Client: The target is a DUF2195 family protein from Rhodanobacteraceae, with this sequence: MNHRMWARIVAVLMLACSAASHAAPGRAKSELCPAPFISDGQWSVGPYGPILTLHTTLCGRLADGYDLASVYVEVVKRFSGNPLWYNPQGLRDQVRCHFALFRQDVTFEIEPSLPYVGEARTITSRCKPKVADPDPPAKS

The starting minibinder is: MAEEENSPEYIEAYTEFFKKHGREKMGKILRKYGPPPSEETYRDYTRDVRRAAREFNRAFRKEYRRRLRERQ

This is the structural model for those sequences.
Amino acid sequence: MNHRMWARIVAVLMLACSAASHAAPGRAKSELCPAPFISDGQWSVGPYGPILTLHTTLCGRLADGYDLASVYVEVVKRFSGNPLWYNPQGLRDQVRCHFALFRQDVTFEIEPSLPYVGEARTITSRCKPKVADPDPPAKS
Amino acid sequence: MAEEENSPEYIEAYTEFFKKHGREKMGKILRKYGPPPSEETYRDYTRDVRRAAREFNRAFRKEYRRRLRERQ
Repeated sequence: MNHRMWARIVAVLMLACSAASHAAPGRAKSELCPAPFISDGQWSVGPYGPILTLHTTLCGRLADGYDLASVYVEVVKRFSGNPLWYNPQGLRDQVRCHFALFRQDVTFEIEPSLPYVGEARTITSRCKPKVADPDPPAKS
Repeated sequence: MAEEENSPEYIEAYTEFFKKHGREKMGKILRKYGPPPSEETYRDYTRDVRRAAREFNRAFRKEYRRRLRERQ
């Protein structure tokens, strides 16, 4: 039972589908798994300001190669009218980062107070762009 | 207090207070350092955000507790 290779479970599922050539569902198109990719969201109070928790749909978690810009459009449409919404460029990069790095997450948080640093640094920070510097040296 | 801070009533009050007293201040901090903040200004940005957030949170919690007392 230590065969964590899933091969047995995956093989059983594939055989149950009656064809070894019945390829694993490794691809989803918009037609097979359509929008919406965000099902809901809630605002909450964080230590540095508002936090928006976003809930993903099954299609958002399963889709491969979907348009990340489309996901952010969904978020804007639903949540940008709330007074807690600010820093849209930073929020865009946070949404895109979560779907690139942590797509399987059922929920994730975005925070307007995190700085807008561009997509590359947002990814490098694992979707939480902030100054992680140590305390500054004491004044001399 | 954590459980109260998750209530819809708390979030609604926070949203109203943030609209009046927080959003413009946070926007000014974001604009002050220019997007994106440089490596040298990251610390100052973080300090300003933390200071503003602490002051705002203190003011909001004081106002919210006042509301609760008045409902008694």

Consultant: All the structures and binding effects here are computational predictions, with no experimental measurements behind them.

Client: Would V49T tighten or loosen the binder's grip on the target?

Consultant: Loosen it, the predictions say. Val49, on the binder's third helix, only grazes target Tyr48 and Ser113. Threonine settles against Ser113, but elsewhere binder Arg23 loses its hydrogen bond to the backbone of target Pro83. The side chains are similar in size, so the added polarity may be the problem. The starting sequence remains the working design.

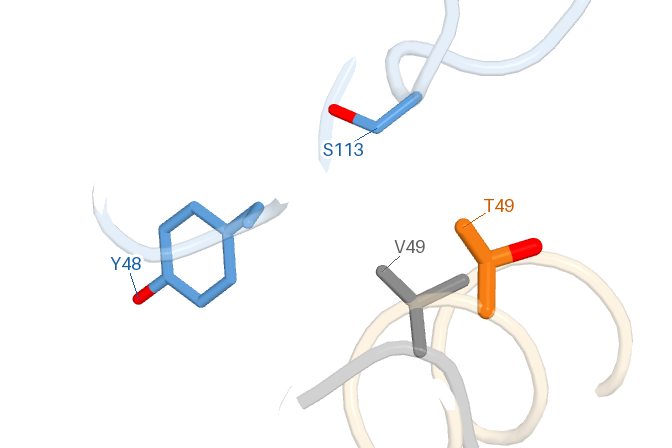
V49T beside target Tyr48 and Ser113, with the old side chain gray, the new one orange and the target's residues blue. In every panel, a dashed line is a polar contact in that particular model; the text counts only contacts that most of the models share.

Client: Following Y14I, how does the binder compare with the working design?

Consultant: It is predicted to bind far worse. Tyr14, on the binder's second helix, lies across target Val45, Pro50 and Leu84. Isoleucine reaches only Val45, and binder Tyr10 loses its own contact with that residue. A short, branched side chain probably cannot span this hydrophobic patch as the ring does.

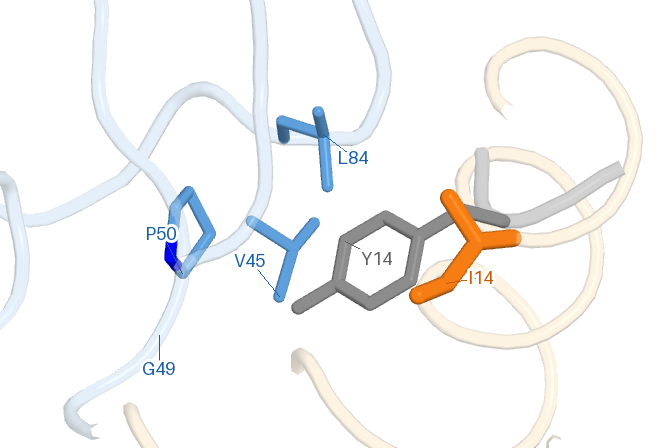
Y14I with target Val45, Gly49, Pro50 and Leu84.

Client: Say we combine I11G, L30I, Y45F and R50E. Gain, loss, or no real change?

Consultant: A large predicted loss. In the working design, Ile11 meets target Trp43 and Ser44, Leu30 meets target Asn87, Tyr45 rests on target Pro115, and Arg50 hydrogen-bonds to target Tyr48. The variant cannot be placed reliably, so its contacts are unknown. Glycine could weaken the helix and glutamate reverses a charge, but no single mutation can be blamed.

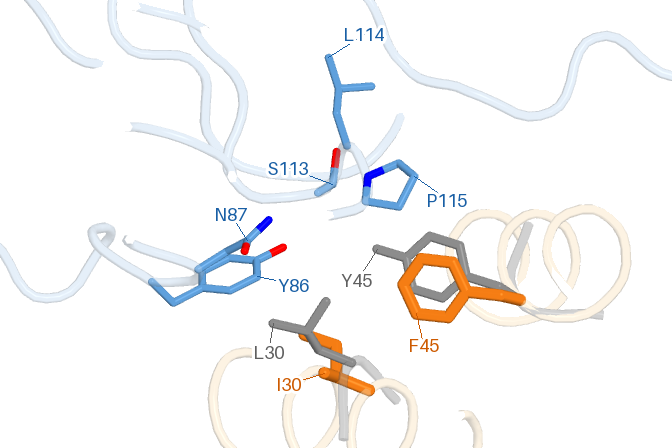
L30I and Y45F, laid onto the working design's pose, near target Tyr86, Asn87 and Pro115.

Client: Describe how the R23K variant binds compared with the working design.

Consultant: About equally well, as modelled. From the second helix, binder Arg23 hydrogen-bonds to the backbone of target Pro83 and Trp85 and leans against Pro83. Lysine gives up that packing but keeps the bonds, which suggests that a long, positively charged donor is what matters. With no clear gain, the working design keeps arginine.

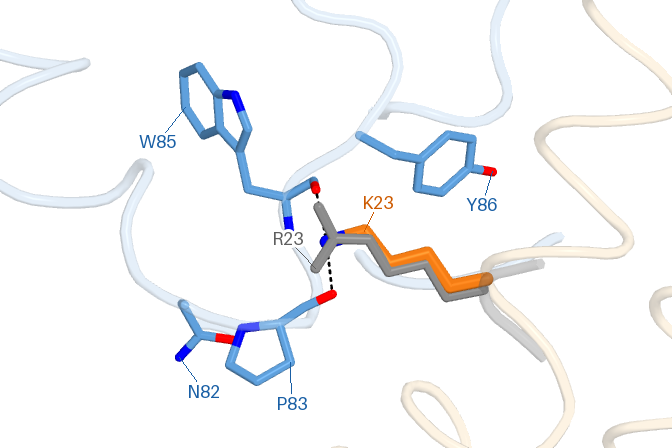
R23K with target Asn82, Pro83, Trp85 and Tyr86.

Client: Is the combination of Y10F, F18M, Y42F and R50E favorable for binding?

Consultant: No, it is predicted to be strongly unfavorable. Binder Phe10 and Phe42 still meet target Val45 and Val117 respectively, but Met18 lacks the old ring's contact with target Tyr86, and Glu50 leaves target Tyr48 for Val131. The binder shifts, its Arg23 loses the backbone bonds, and its Ala53 comes off target Tyr48. The mutations' individual effects cannot be separated.

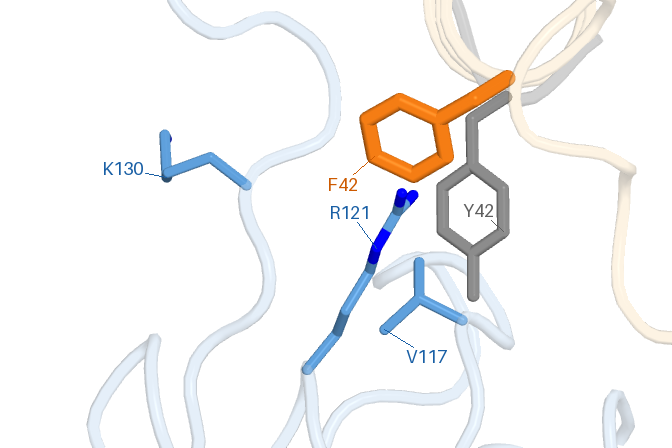
Y42F near target Val117, Arg121 and Lys130, with the old binder laid onto the new pose.

Client: Relative to the working design, is the T15S variant a tighter or a looser binder?

Consultant: Looser, by prediction. Serine at this second-helix position touches target Pro83 and Leu84 just as threonine does, so the contacts don't explain the drop. Threonine's extra methyl group may fit that nonpolar surface more snugly.

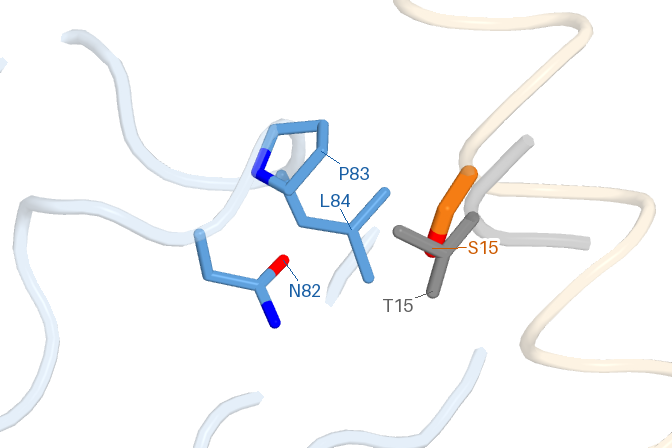
T15S with target Asn82, Pro83 and Leu84.

Client: Would Y10M, R23W, Y42W and R43L together tighten or loosen the grip?

Consultant: They are expected to loosen it greatly. Binder Met10 stays on target Val45, and Trp42 reaches target Arg121 as well as Val117. However, binder Trp23 finds no lasting partner, and Leu43 trades a salt bridge with target Asp133 for contact with Val131. In the shifted pose, binder Asn6 picks up target Ser44 and Val45, while binder Ile11, Phe18 and Leu30 lose target Ser44, Pro50 and Asn87 respectively. The new contacts apparently cannot make up for the lost ones.

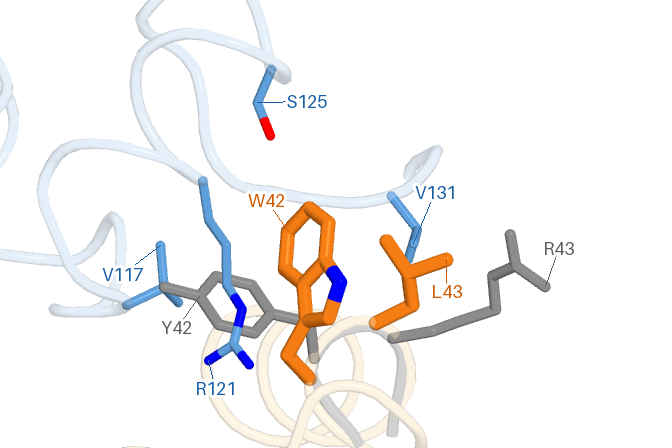
Y42W and R43L near target Val117, Arg121 and Val131, with the old binder laid onto the new pose.

Client: Following Y14W, R23I, Y42R and R43G, how does binding compare?

Consultant: It is computed to be far worse, with no dependable bound arrangement. Isoleucine's side chain cannot make binder Arg23's hydrogen bonds, and glycine cannot form the salt bridge to target Asp133. The tyrosines facing target Val45 and Val117 change too, so any of these mutations could contribute.

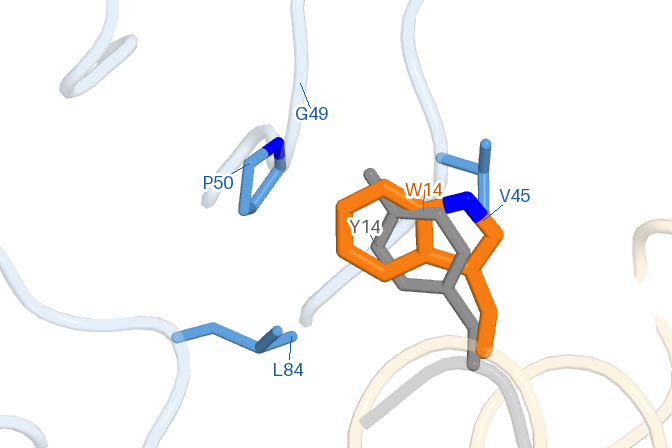
Y14W, laid onto the working design's pose, with target Val45, Pro50 and Leu84.

Client: Say we put R50K into the binder. Gain, loss, or no real change?

Consultant: No real change is predicted. Arg50, on the binder's third helix, lies against target Tyr48 and hydrogen-bonds to it. Lysine loses the bond, keeps the packing and also touches target Ala132, so that bond seems replaceable. The working design stays as it is.

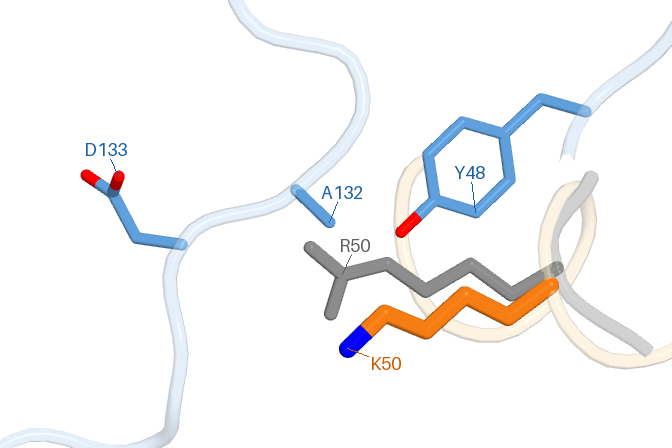
R50K with target Tyr48, Ala132 and Asp133.

Client: Describe how a variant with Y14I, T15V, R23I and R50Y binds.

Consultant: Far more weakly than the working design, according to the predictions. Its placement is too uncertain to read new contacts. Y14I is already very damaging alone, and removing the binder's donor to target Pro83 and Trp85 plausibly adds to the harm. That leaves little to learn about T15V or R50Y.

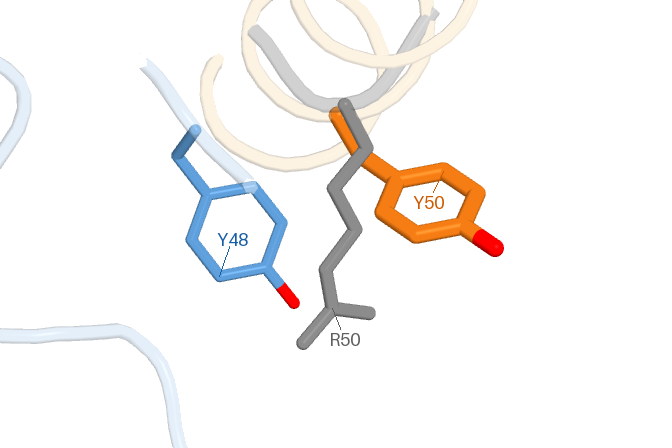
R50Y, laid onto the working design's pose, beside target Tyr48.

Client: Is R23F on its own a favorable mutation?

Consultant: No, it is modelled as highly unfavorable, and no trustworthy pose emerges. A phenyl ring cannot donate hydrogen bonds to the backbone of target Pro83 and Trp85. Since lysine keeps those bonds and is tolerated, the likely cause is the missing donor or charge, perhaps along with the ring's bulk.

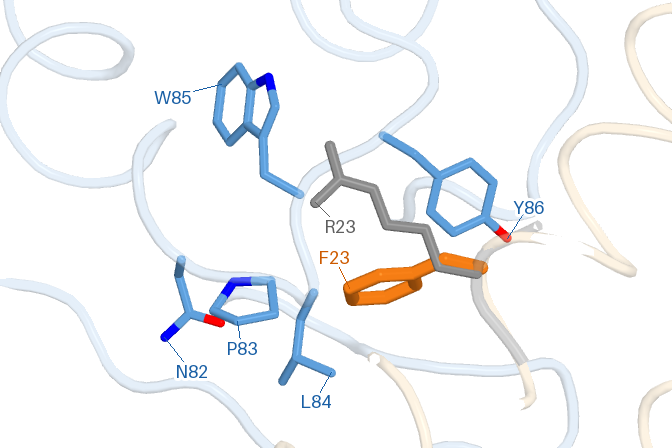
R23F, laid onto the working design's pose, with target Pro83, Leu84 and Trp85.

Client: Is a variant carrying Y14L, F18M, R23M and V49I tighter or looser?

Consultant: Much looser, in the predictions, and where it would sit is unclear. It removes the binder's aromatic rings over target Pro50 and Leu84, and methionine offers length at position 23 without a donor group. Either could matter, and the effect of V49I is hidden among the others.

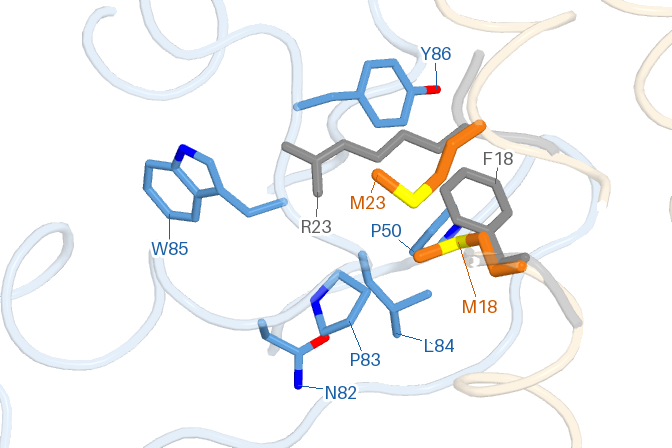
F18M and R23M, laid onto the working design's pose, near target Pro50, Pro83, Leu84, Trp85 and Tyr86.

Client: Would R50D tighten or loosen the grip?

Consultant: It is predicted to loosen it. Aspartate still touches target Tyr48 but makes no hydrogen bond to it. Lysine lacks that bond at no cost, so shorter reach or negative charge is the likelier explanation, particularly with target Asp133 in the vicinity.

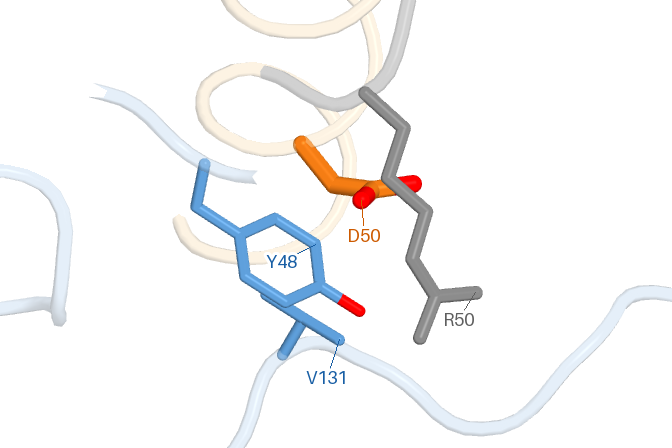
R50D with target Tyr48 and Val131.

Client: Following I11R, how does the binder compare with the working design?

Consultant: It is expected to bind far worse. Ile11, early in the binder's second helix, nestles against target Trp43 and Ser44. The arginine variant has no reliable pose to inspect, but a long, charged side chain probably suits that spot beside the tryptophan ring poorly.

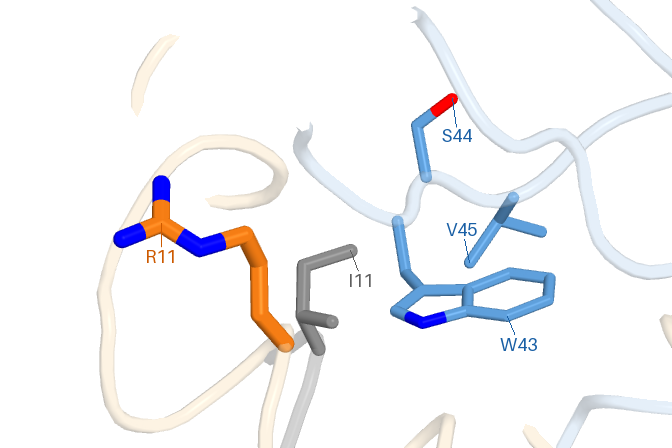
I11R, laid onto the working design's pose, with target Trp43, Ser44 and Val45.

Client: Say we introduce P36V. Gain, loss, or no real change?

Consultant: A predicted gain. Position 36 lies in the loop between the binder's second and third helices. Proline and valine both contact target Tyr116 and Val117, so the contacts alone don't account for it. Valine frees the backbone from proline's ring and supplies an amide hydrogen, which may let the loop fit better. This variant becomes the working design.

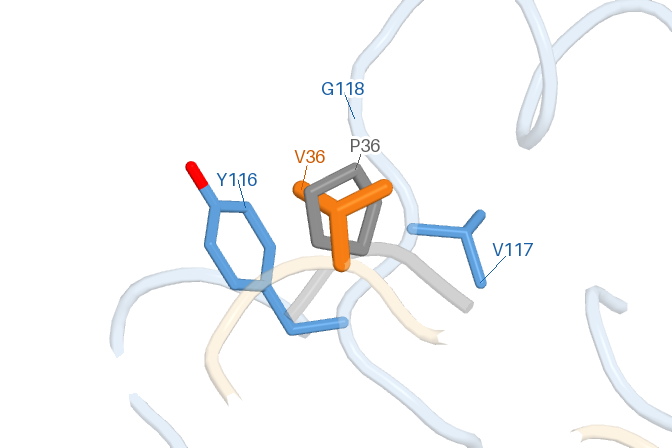
P36V with target Tyr116, Val117 and Gly118.

Client: Describe how it binds once I11L, R23K, P37K and T46Q are added.

Consultant: More tightly than the working design, as computed. Binder Leu11 contacts target Trp43, whereas isoleucine in the P36V design contacts Ser44. Binder Lys23 keeps the bonds to target Pro83 and Trp85, and the longer Gln46, on the third helix, reaches target Ala132 as well as Val131. In the loop, Lys37 gives up proline's contact with target Val117 and just brushes Arg121.

Elsewhere, binder Val36 gains target Pro115 and binder Tyr42 gains target Val131, while binder Glu39 loses a salt bridge to target Arg121. Broader packing may outweigh the losses, though no one mutation can take the credit. All four join the working design.

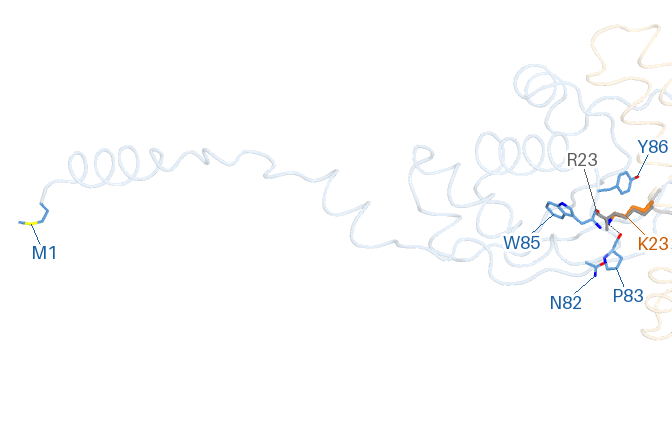
R23K with target Asn82, Pro83, Trp85 and Tyr86.

Client: Is A53W a favorable mutation on that background?

Consultant: No, it is predicted to be unfavorable. Ala53, on the binder's third helix, touches only target Tyr48. Tryptophan adds target Gly49, Pro50, Tyr86 and Ser113, and binder Gln46 gains a hydrogen bond to the backbone of target Lys130. But binder Phe18, Val36 and Tyr42 lose target Pro50, Pro115 and Val131 respectively. The large ring may act as a wedge, gaining contacts at the expense of the wider fit. Alanine stays.

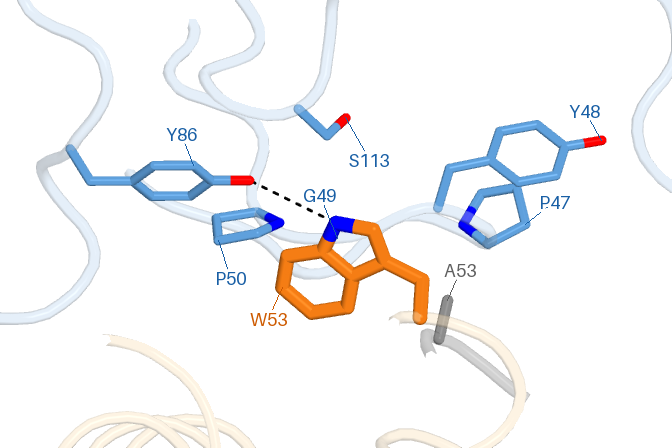
A53W with target Tyr48, Gly49, Pro50, Tyr86 and Ser113.

Client: Which design comes out best overall?

Consultant: The one carrying I11L, R23K, P36V, P37K and T46Q. It is predicted to bind far better than the start, with a confidently modelled interface. Its sequence is: MAEEENSPEYLEAYTEFFKKHGKEKMGKILRKYGPVKSEETYRDYQRDVRRAAREFNRAFRKEYRRRLRERQ

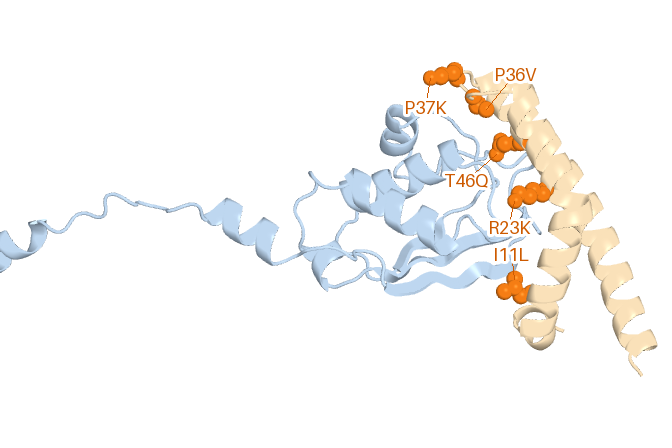
The whole final complex, with the target pale blue, the binder pale orange and the side chains that differ from the start as orange spheres.

Client: What does this target want from a binder?

Consultant: Along the binder's second helix, the predictions favor an aliphatic residue at 11 beside target Trp43, tyrosine at 14 over target Val45 and Leu84, and threonine rather than serine at 15. Binder Phe18 covers target Pro50, Leu84 and Tyr86, though it is never varied alone. Position 23 appears to need arginine or lysine to bond with the backbone of target Pro83 and Trp85.

In the loop, they favor valine at 36, which in the final model rests on target Pro115 and forms a backbone-to-backbone hydrogen bond with Tyr116. On the third helix, binder Tyr42 and Gln46 cover target Val131 and Ala132, while binder Tyr42, Tyr45 and Asn57 bond to the target backbone at Lys130, Ser113 and Pro47 respectively. Near target Tyr48, the preferred binder residues are valine at 49, a long, positive side chain at 50 and a small one at 53.

The predictions argue against arginine at 11, isoleucine at 14, a hydrophobic residue at 23, threonine at 49, an acid at 50 and tryptophan at 53. Overall, they favor added packing that preserves the binder's aromatic contacts and its hydrogen bonds to the target's backbone.